Editing a minibinder against a HEPN domain-containing protein

The target was a HEPN domain-containing protein from Chloroflexota: MNSRHTWQQEYQSEIEHAELARLNGNAGMARVCARRAAGIVIGEYLARHGYSKLTHSAYDRIALFNRLPEVDQGLKIIAQHFLLKVNKNHEFAQDLDLIKDAQILKKTLLTNEN

The starting design was this minibinder: MKTLKELDKEIYELIKKLAKENGVKIKGLDVAVDEKGVIAIDFIEGNSDYVKPFYEIAEKVLKQ

A model of the two together, with the target as the first chain:
Amino acid sequence: MNSRHTWQQEYQSEIEHAELARLNGNAGMARVCARRAAGIVIGEYLARHGYSKLTHSAYDRIALFNRLPEVDQGLKIIAQHFLLKVNKNHEFAQDLDLIKDAQILKKTLLTNEN
Amino acid sequence: MKTLKELDKEIYELIKKLAKENGVKIKGLDVAVDEKGVIAIDFIEGNSDYVKPFYEIAEKVLKQ
């Protein structure tokens, strides 16, 4: 039985890397990895809900997610944190905990009790 | 002696320049490096075929 990389393994790897980077004081690495983790979560959610196997960028996936009327507004706000651009000085304008944001998205969107 | 944040910014600008020179559209570029030389590059939109050259230019910066 040959296992393959799954979205769960890729997500976990990015979250663990982000957490280690934060512990080491590297906010930039934590931010990049957390954004990649959120993209994995939202991509899997969209696939499960029939929005085809989107191969587009994380931006396109999050933008589609934010247009869905059935998605809770609070989750849309959290997803929008990942669309924020670094400014010309390579910094975020806000002090956001993107690792926690990604974890909230994963827990809320991809909890499978079945 | 450059800080990690200064390296992030330098690599960010070089990737933007490389993309512009090659007519490659990218959106939401984000770059980070750590003290062990690990490089993470992400962008919200872009041609993934160009990811390899982006990492190559980042590696050159770190070797200096």

Every structure and outcome here is a computed prediction, with no laboratory measurement behind it.

The first round changed K to E at position 9, A to V at 32 and D to E at 42. Binder K9 had grazed target K88, N89 and H90, A32 had rested on target G28 and M29, and D42 had lain against target R35 and R36, forming a salt bridge with R35. The modelled interface deteriorated, and the variant could not be placed with confidence. A branched valine may have crowded the alanine's site, or the longer glutamate may have reached the arginines awkwardly.

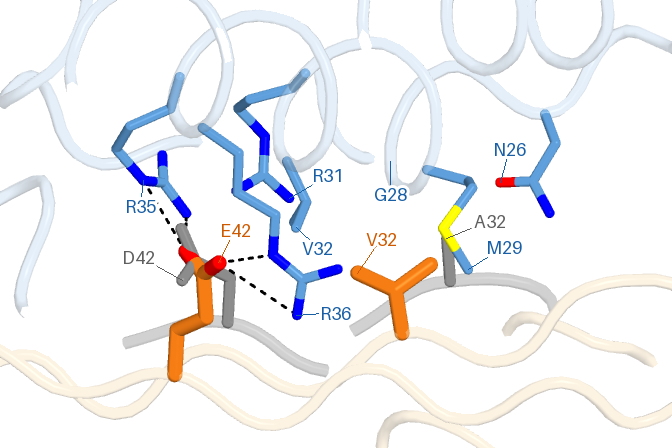
D to E at 42 and A to V at 32 near target G28, M29, R35 and R36, with old side chains gray, new ones orange and target residues blue. Only one of the repeated predictions is pictured each time, with dashes for its possible hydrogen bonds; a bond that most other predictions lack is treated as absent in the text.

Round two changed Y to K at position 12 and K to V at 27. The tyrosine had packed against target H90, while the lysine had no steady partner. The predicted loss was large and left no reliable pose. My suspicion falls on position 12, since a flexible, charged chain is a poor substitute for a ring against histidine.

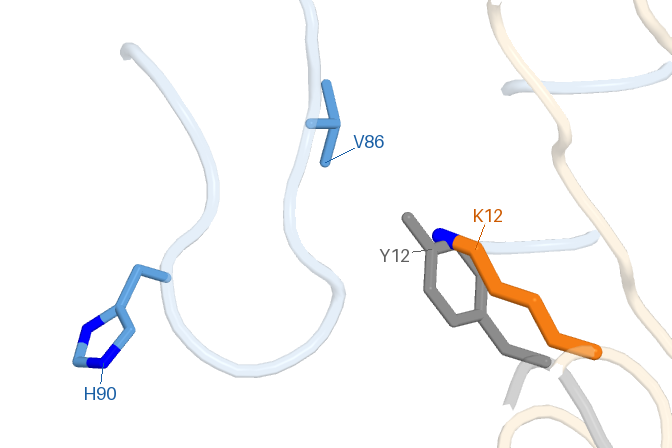
Y to K at 12, with target V86 and H90.

Next came D to H at position 8, A to W at 40 and I to M at 44. Binder D8 had touched target H90, and A40 target M29 and V32. Binder I44 had packed on target Y59 and L83, with backbone hydrogen bonds to A58 and Y59. The modelled interface deteriorated sharply, and its geometry became uncertain. Tryptophan may simply have been too big for a space that held a methyl group.

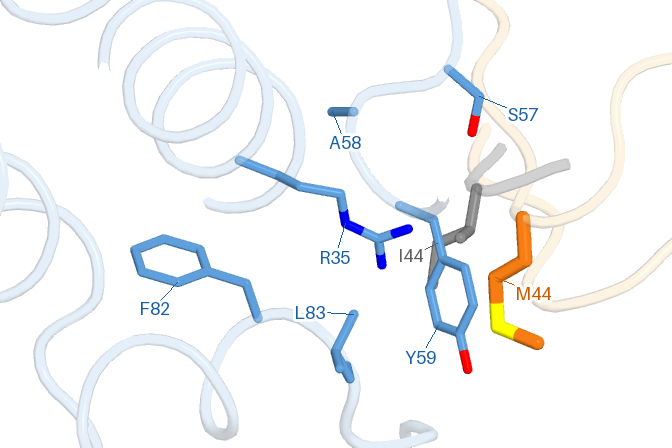
I to M at 44, with target A58, Y59 and L83.

Round four made three loop edits: E to D at position 35, E to S at 45 and D to E at 49. Binder E35 had brushed target N24, E45 had leaned on target S57, and D49 had no lasting contact. The result was a predicted loss, without a dependable pose. Such sparse contacts explain little.

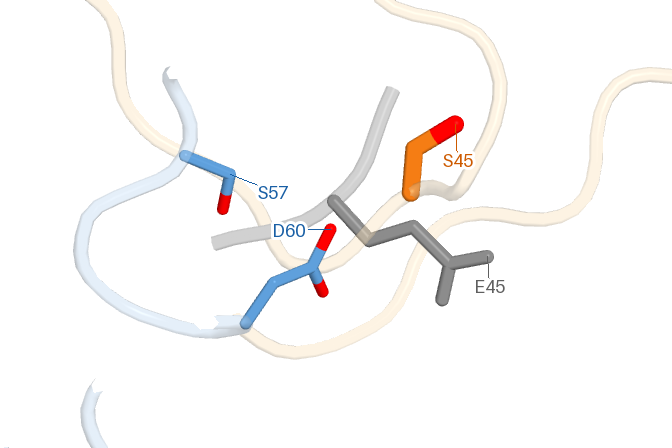
E to S at 45, with target S57 and D60.

Round five paired V to M at position 33 with E to L at 45. The valine's backbone had hydrogen-bonded to target N26, and the glutamate had sat against target S57. The modelled interface deteriorated, and no clear arrangement emerged. Both serine and leucine at 45 had now accompanied losses, hinting that glutamate suited this polar spot, although neither was tried alone.

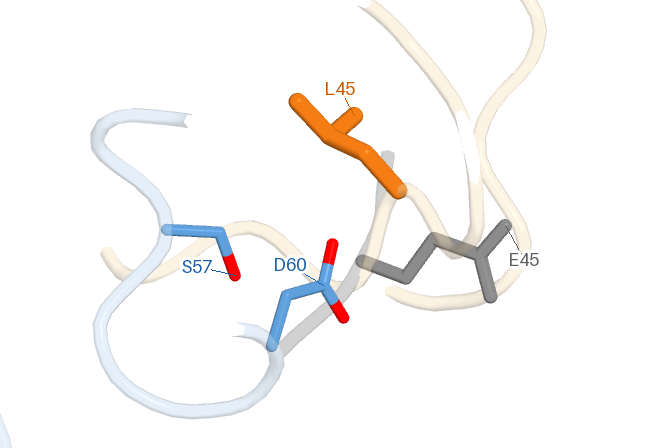
E to L at 45, beside target S57 and D60.

In round six the edits were A to K at position 40 and D to L at 42. The alanine had faced target M29 and V32, and the aspartate target R35 and R36. A large predicted loss followed, with the binder's position unresolved. Removing an acid and adding a base near two arginines probably turned attraction into repulsion.

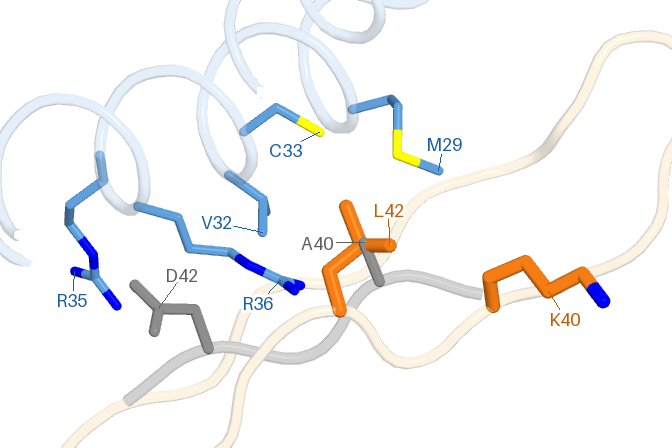
D to L at 42 and A to K at 40, laid onto the earlier pose, with target M29, V32, R35 and R36.

Round seven changed Y to F at position 12 and G to L at 28. The tyrosine had lain against target H90, and the loop glycine had no regular partner. The modelled interface improved greatly, and this became the working design. Binder F12 still packed on H90, and L28 made no steady contact. Elsewhere, binder L4 met target N26, K9 hydrogen-bonded to the backbone of target K88, and L29 met target R35, while A40 and I44 gave up some contacts. Leucine may have stiffened the loop before the first strand, or the ring may have settled better without its hydroxyl; the two effects could not be separated.

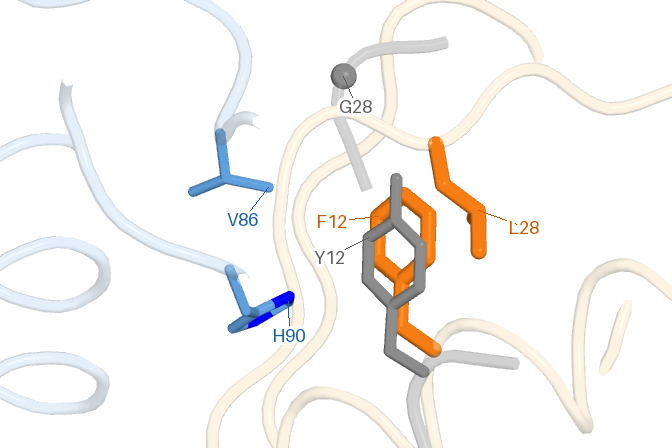
Y to F at 12 and G to L at 28, with target V86 and H90.

Round eight tried L to V at position 4, D to P at 8 and E to D at 35. Binder L4 had packed on target N26, D8 on target H90, and E35 had skimmed target N24 and N26. The predicted loss was large. Positions 4 and 8 kept their partners and D35 had none, but binder K5 lost its salt bridge to target E91, and K9 and D30 lost hydrogen bonds to target K88 and H90. Proline probably distorted the first helix.

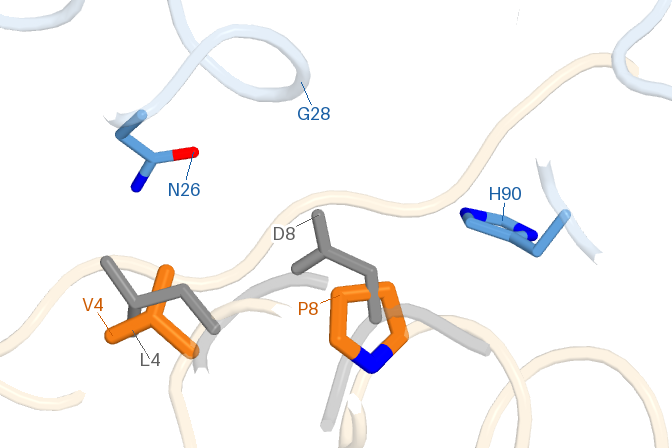
D to P at 8 and L to V at 4, with target N26, G28 and H90.

The ninth round changed K to N at position 5, L to Y at 29 and V to T at 31. Binder K5 had paired with target E91, L29 had nestled against target R35, Y59 and K85, and the backbone of V31 had bonded to target H90. The modelled interface deteriorated markedly. Binder T31 kept that bond, and Y29 traded K85 for L83 while hydrogen-bonding to the backbone of target F82, L83 and L84. Binder N5, however, hardly reached H90 or E91. The new bonds perhaps could not repay the lost salt bridge and altered packing.

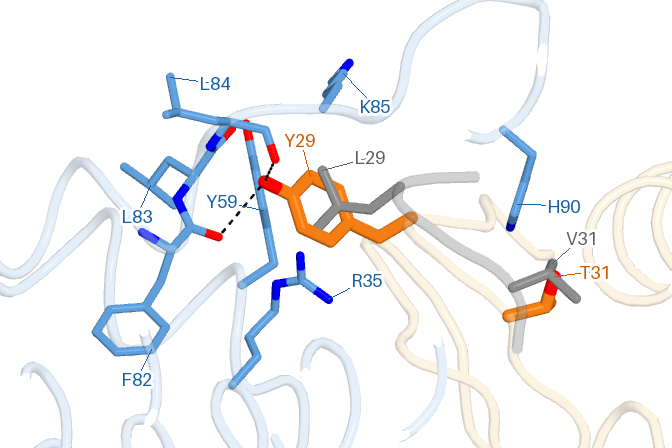
L to Y at 29 and V to T at 31, with target R35, Y59, F82, L83, L84 and H90.

Round ten brought F to V at position 12, L to P at 29 and D to Q at 42. Binder F12 had touched target H90, L29 target R35, Y59 and K85, and D42 had formed salt bridges with target R35 and R36. There was a heavy predicted loss and no trustworthy pose. Each edit plausibly cost something: a ring, a regular strand backbone, a negative charge.

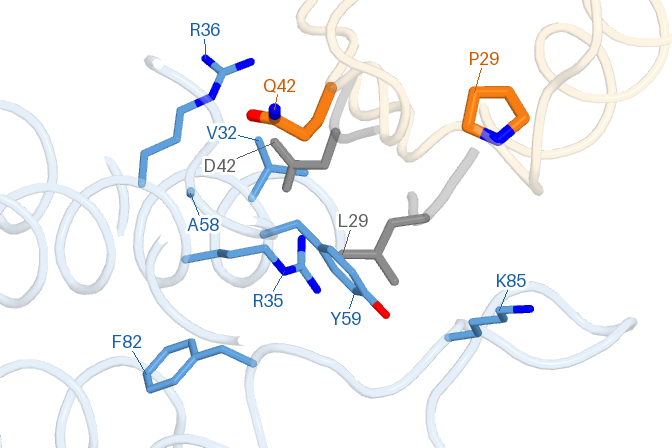
D to Q at 42 and L to P at 29, laid onto the earlier pose, with target R35, R36, Y59 and K85.

Round eleven changed N to D at position 47 and P to E at 53, where neither residue had engaged the target. The modelled interface was essentially unchanged, and the edits were not kept. The new residues also stayed clear of the target, which probably explains the tolerance, and some packing shifted around target M29, V32 and R35.

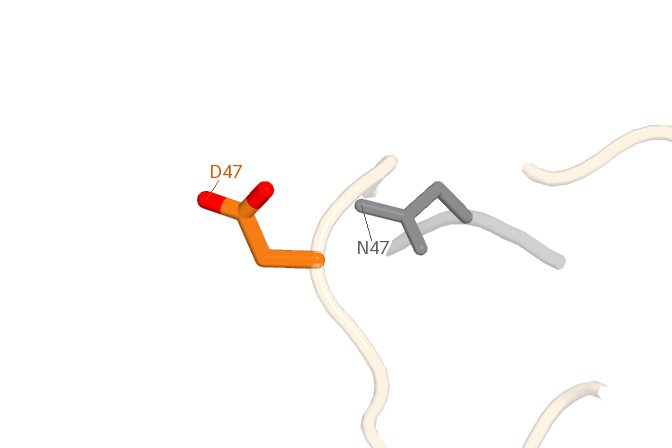
N to D at 47, with the old binder laid onto the new pose and no target residue near enough to draw.

Round twelve made K to H at position 5, D to H at 8 and V to H at 33. The old residues had engaged target E91, H90 and N26, respectively. The modelled interface deteriorated severely. Binder H8 and H33 retained their partners, and H5 touched target H90 and bonded to the backbone of N89. But the E91 salt bridge went, along with the hydrogen bonds from binder K9 and D30. Histidine, shorter and mostly neutral, was probably a poor replacement for lysine.

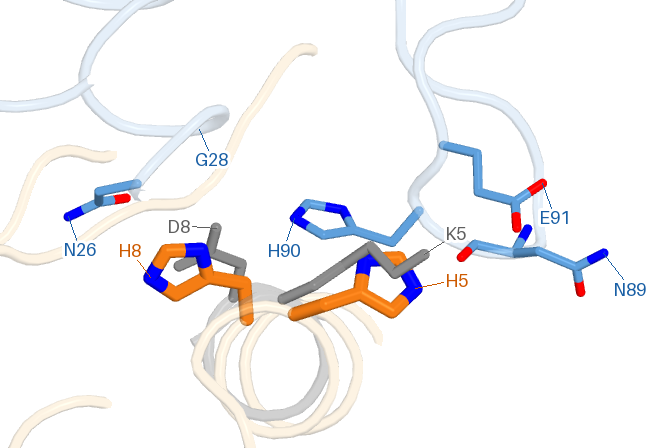
K to H at 5 and D to H at 8, with target N89, H90 and E91.

Then came K to Y at position 5 and D to L at 30. Besides the lysine's link to target E91, this involved the aspartate's salt bridges to target R31 and R35, its packing on V32 and its hydrogen bond to H90. The prediction showed a large loss, with no settled pose. Neither replacement carried a charge, the likeliest explanation.

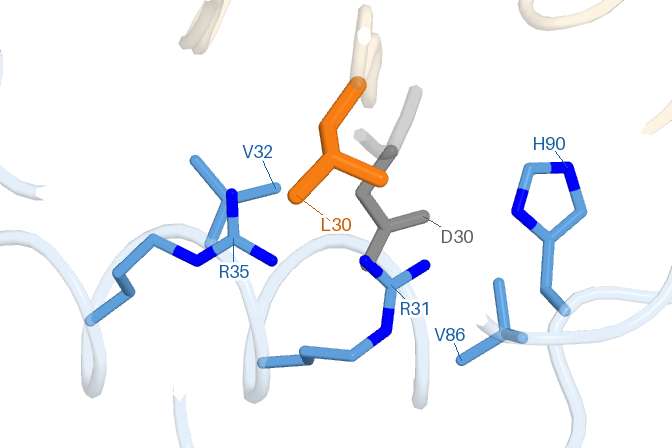
D to L at 30, with target R31, V32, R35 and H90.

Round fourteen combined K to N at position 5, L to I at 29 and A to G at 32. These residues had met target E91, the R35, Y59 and K85 patch, and G28 and M29, respectively. The modelled interface deteriorated substantially. Binder N5 only grazed target H90, I29 kept R35 and Y59 but missed K85, and G32 scarcely touched anything. Binder D34 gained a hydrogen bond to target H17, apparently too little to offset weaker contacts at all three sites.

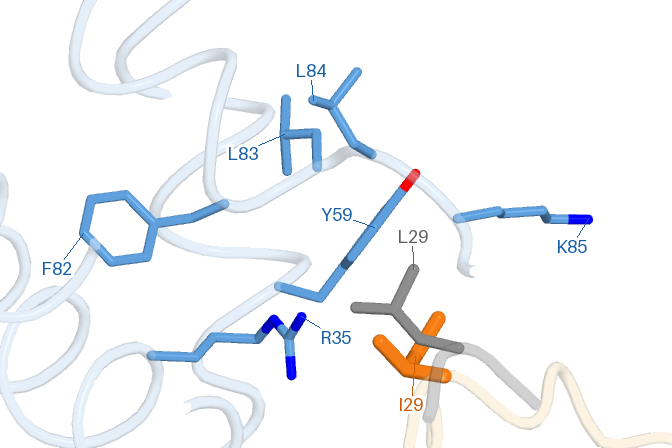
L to I at 29, with target R35, Y59 and K85.

Round fifteen changed K to H at position 9, L to V at 29 and E to P at 35. Binder K9 had bonded to the backbone of target K88 and packed on H90, L29 had occupied the R35, Y59 and K85 patch, and E35 had brushed target N24 and N26. A large predicted loss came with an uncertain placement. Valine may have been too short to span the patch, though the other edits could equally have been responsible.

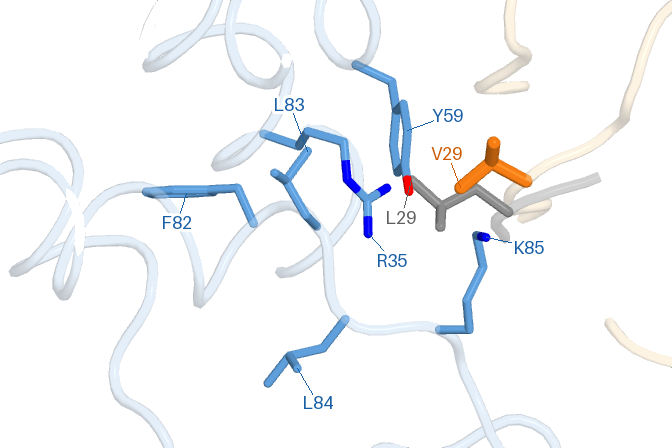
L to V at 29, among target R35, Y59 and K85.

Round sixteen made L to F at position 29, A to Y at 40 and I to W at 44. Binder L29 and I44 had shared target Y59 and K85, and A40 had rested on target M29. The modelled interface deteriorated badly, leaving no credible pose. Three added rings probably overfilled this face.

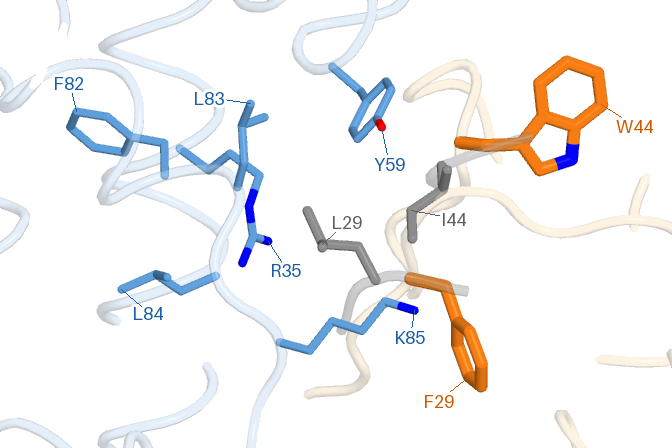
L to F at 29 and I to W at 44, with target R35, Y59, L83 and K85.

Round seventeen changed K to L at position 16, P to E at 53 and E to K at 59, all helical residues without steady target contacts. This gave a predicted gain and became the working design. None of the new residues engaged the target. Binder A32 added packing on target V32 and V38 on target M29, while K9 lost its hydrogen bond and D42 some packing. The contacts do not explain the gain, which may have come through the binder's own fold. The edit at 53 had brought no gain in round eleven's combination, a tentative pointer toward the other two.

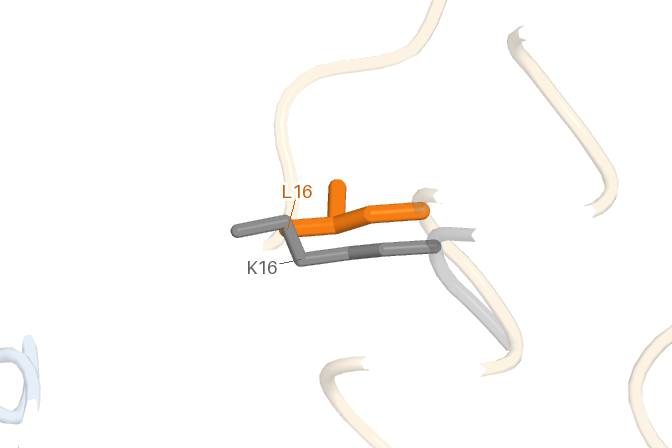
K to L at 16, with no target residue near enough to draw.

Round eighteen tried L to Y at position 28 and D to Y at 30. The leucine had just reached target K85, and the aspartate had engaged target R31, V32, R35 and H90. The predicted loss was large, and the pose could not be trusted. As with leucine at 30, removing the acid probably left the arginines without a partner.

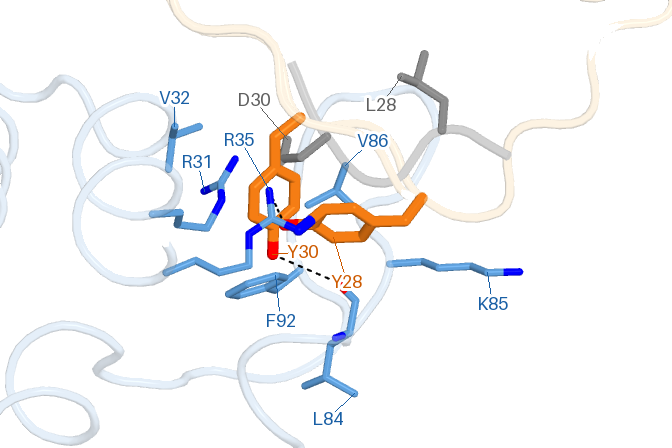
D to Y at 30 and L to Y at 28, with target R31, V32, R35 and K85.

The best design overall was that of round seventeen, carrying F12, L16, L28, E53 and K59. Its modelled interface was confident and greatly improved over the start: MKTLKELDKEIFELILKLAKENGVKIKLLDVAVDEKGVIAIDFIEGNSDYVKEFYEIAKKVLKQ

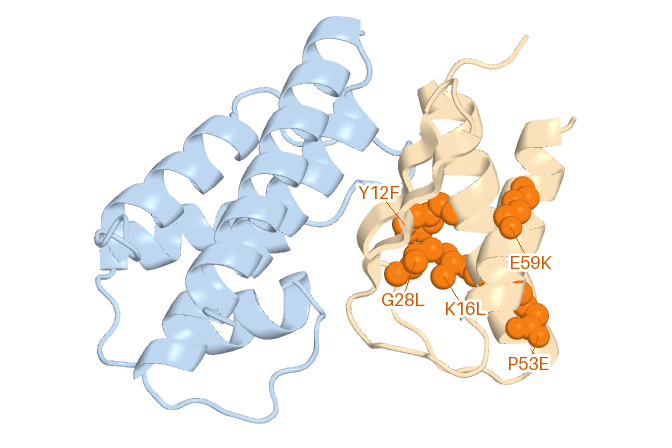
The final complex, with the target pale blue, the binder pale orange and side chains that differ from the start as orange spheres.

Since every round combined edits, the preferences at single positions are inferences. The predictions favor aspartates at binder positions 30 and 42, facing target R31, R35 and R36, and lysine at 5, facing target E91. Around target H90 they favor binder D8, K9 and an aromatic ring at 12, best seen as phenylalanine together with leucine at 28. The binder's first strand should stay regular, so that the backbones of V31 and V33 can bond to target H90 and N26.

For packing, the predictions favor leucine at binder position 29 against target R35, Y59 and K85, isoleucine at 44 against Y59, leucine at 4 against N26, and alanines at 32 and 40 against the surface around target M29. They argue against removing the paired charges, putting proline in the first helix or strand, and adding bulk at 29, 40 or 44. Both predicted gains left the salt-bridging residues intact and involved edits outside the contact surface, so the surrounding loops and helices look like the better places to explore.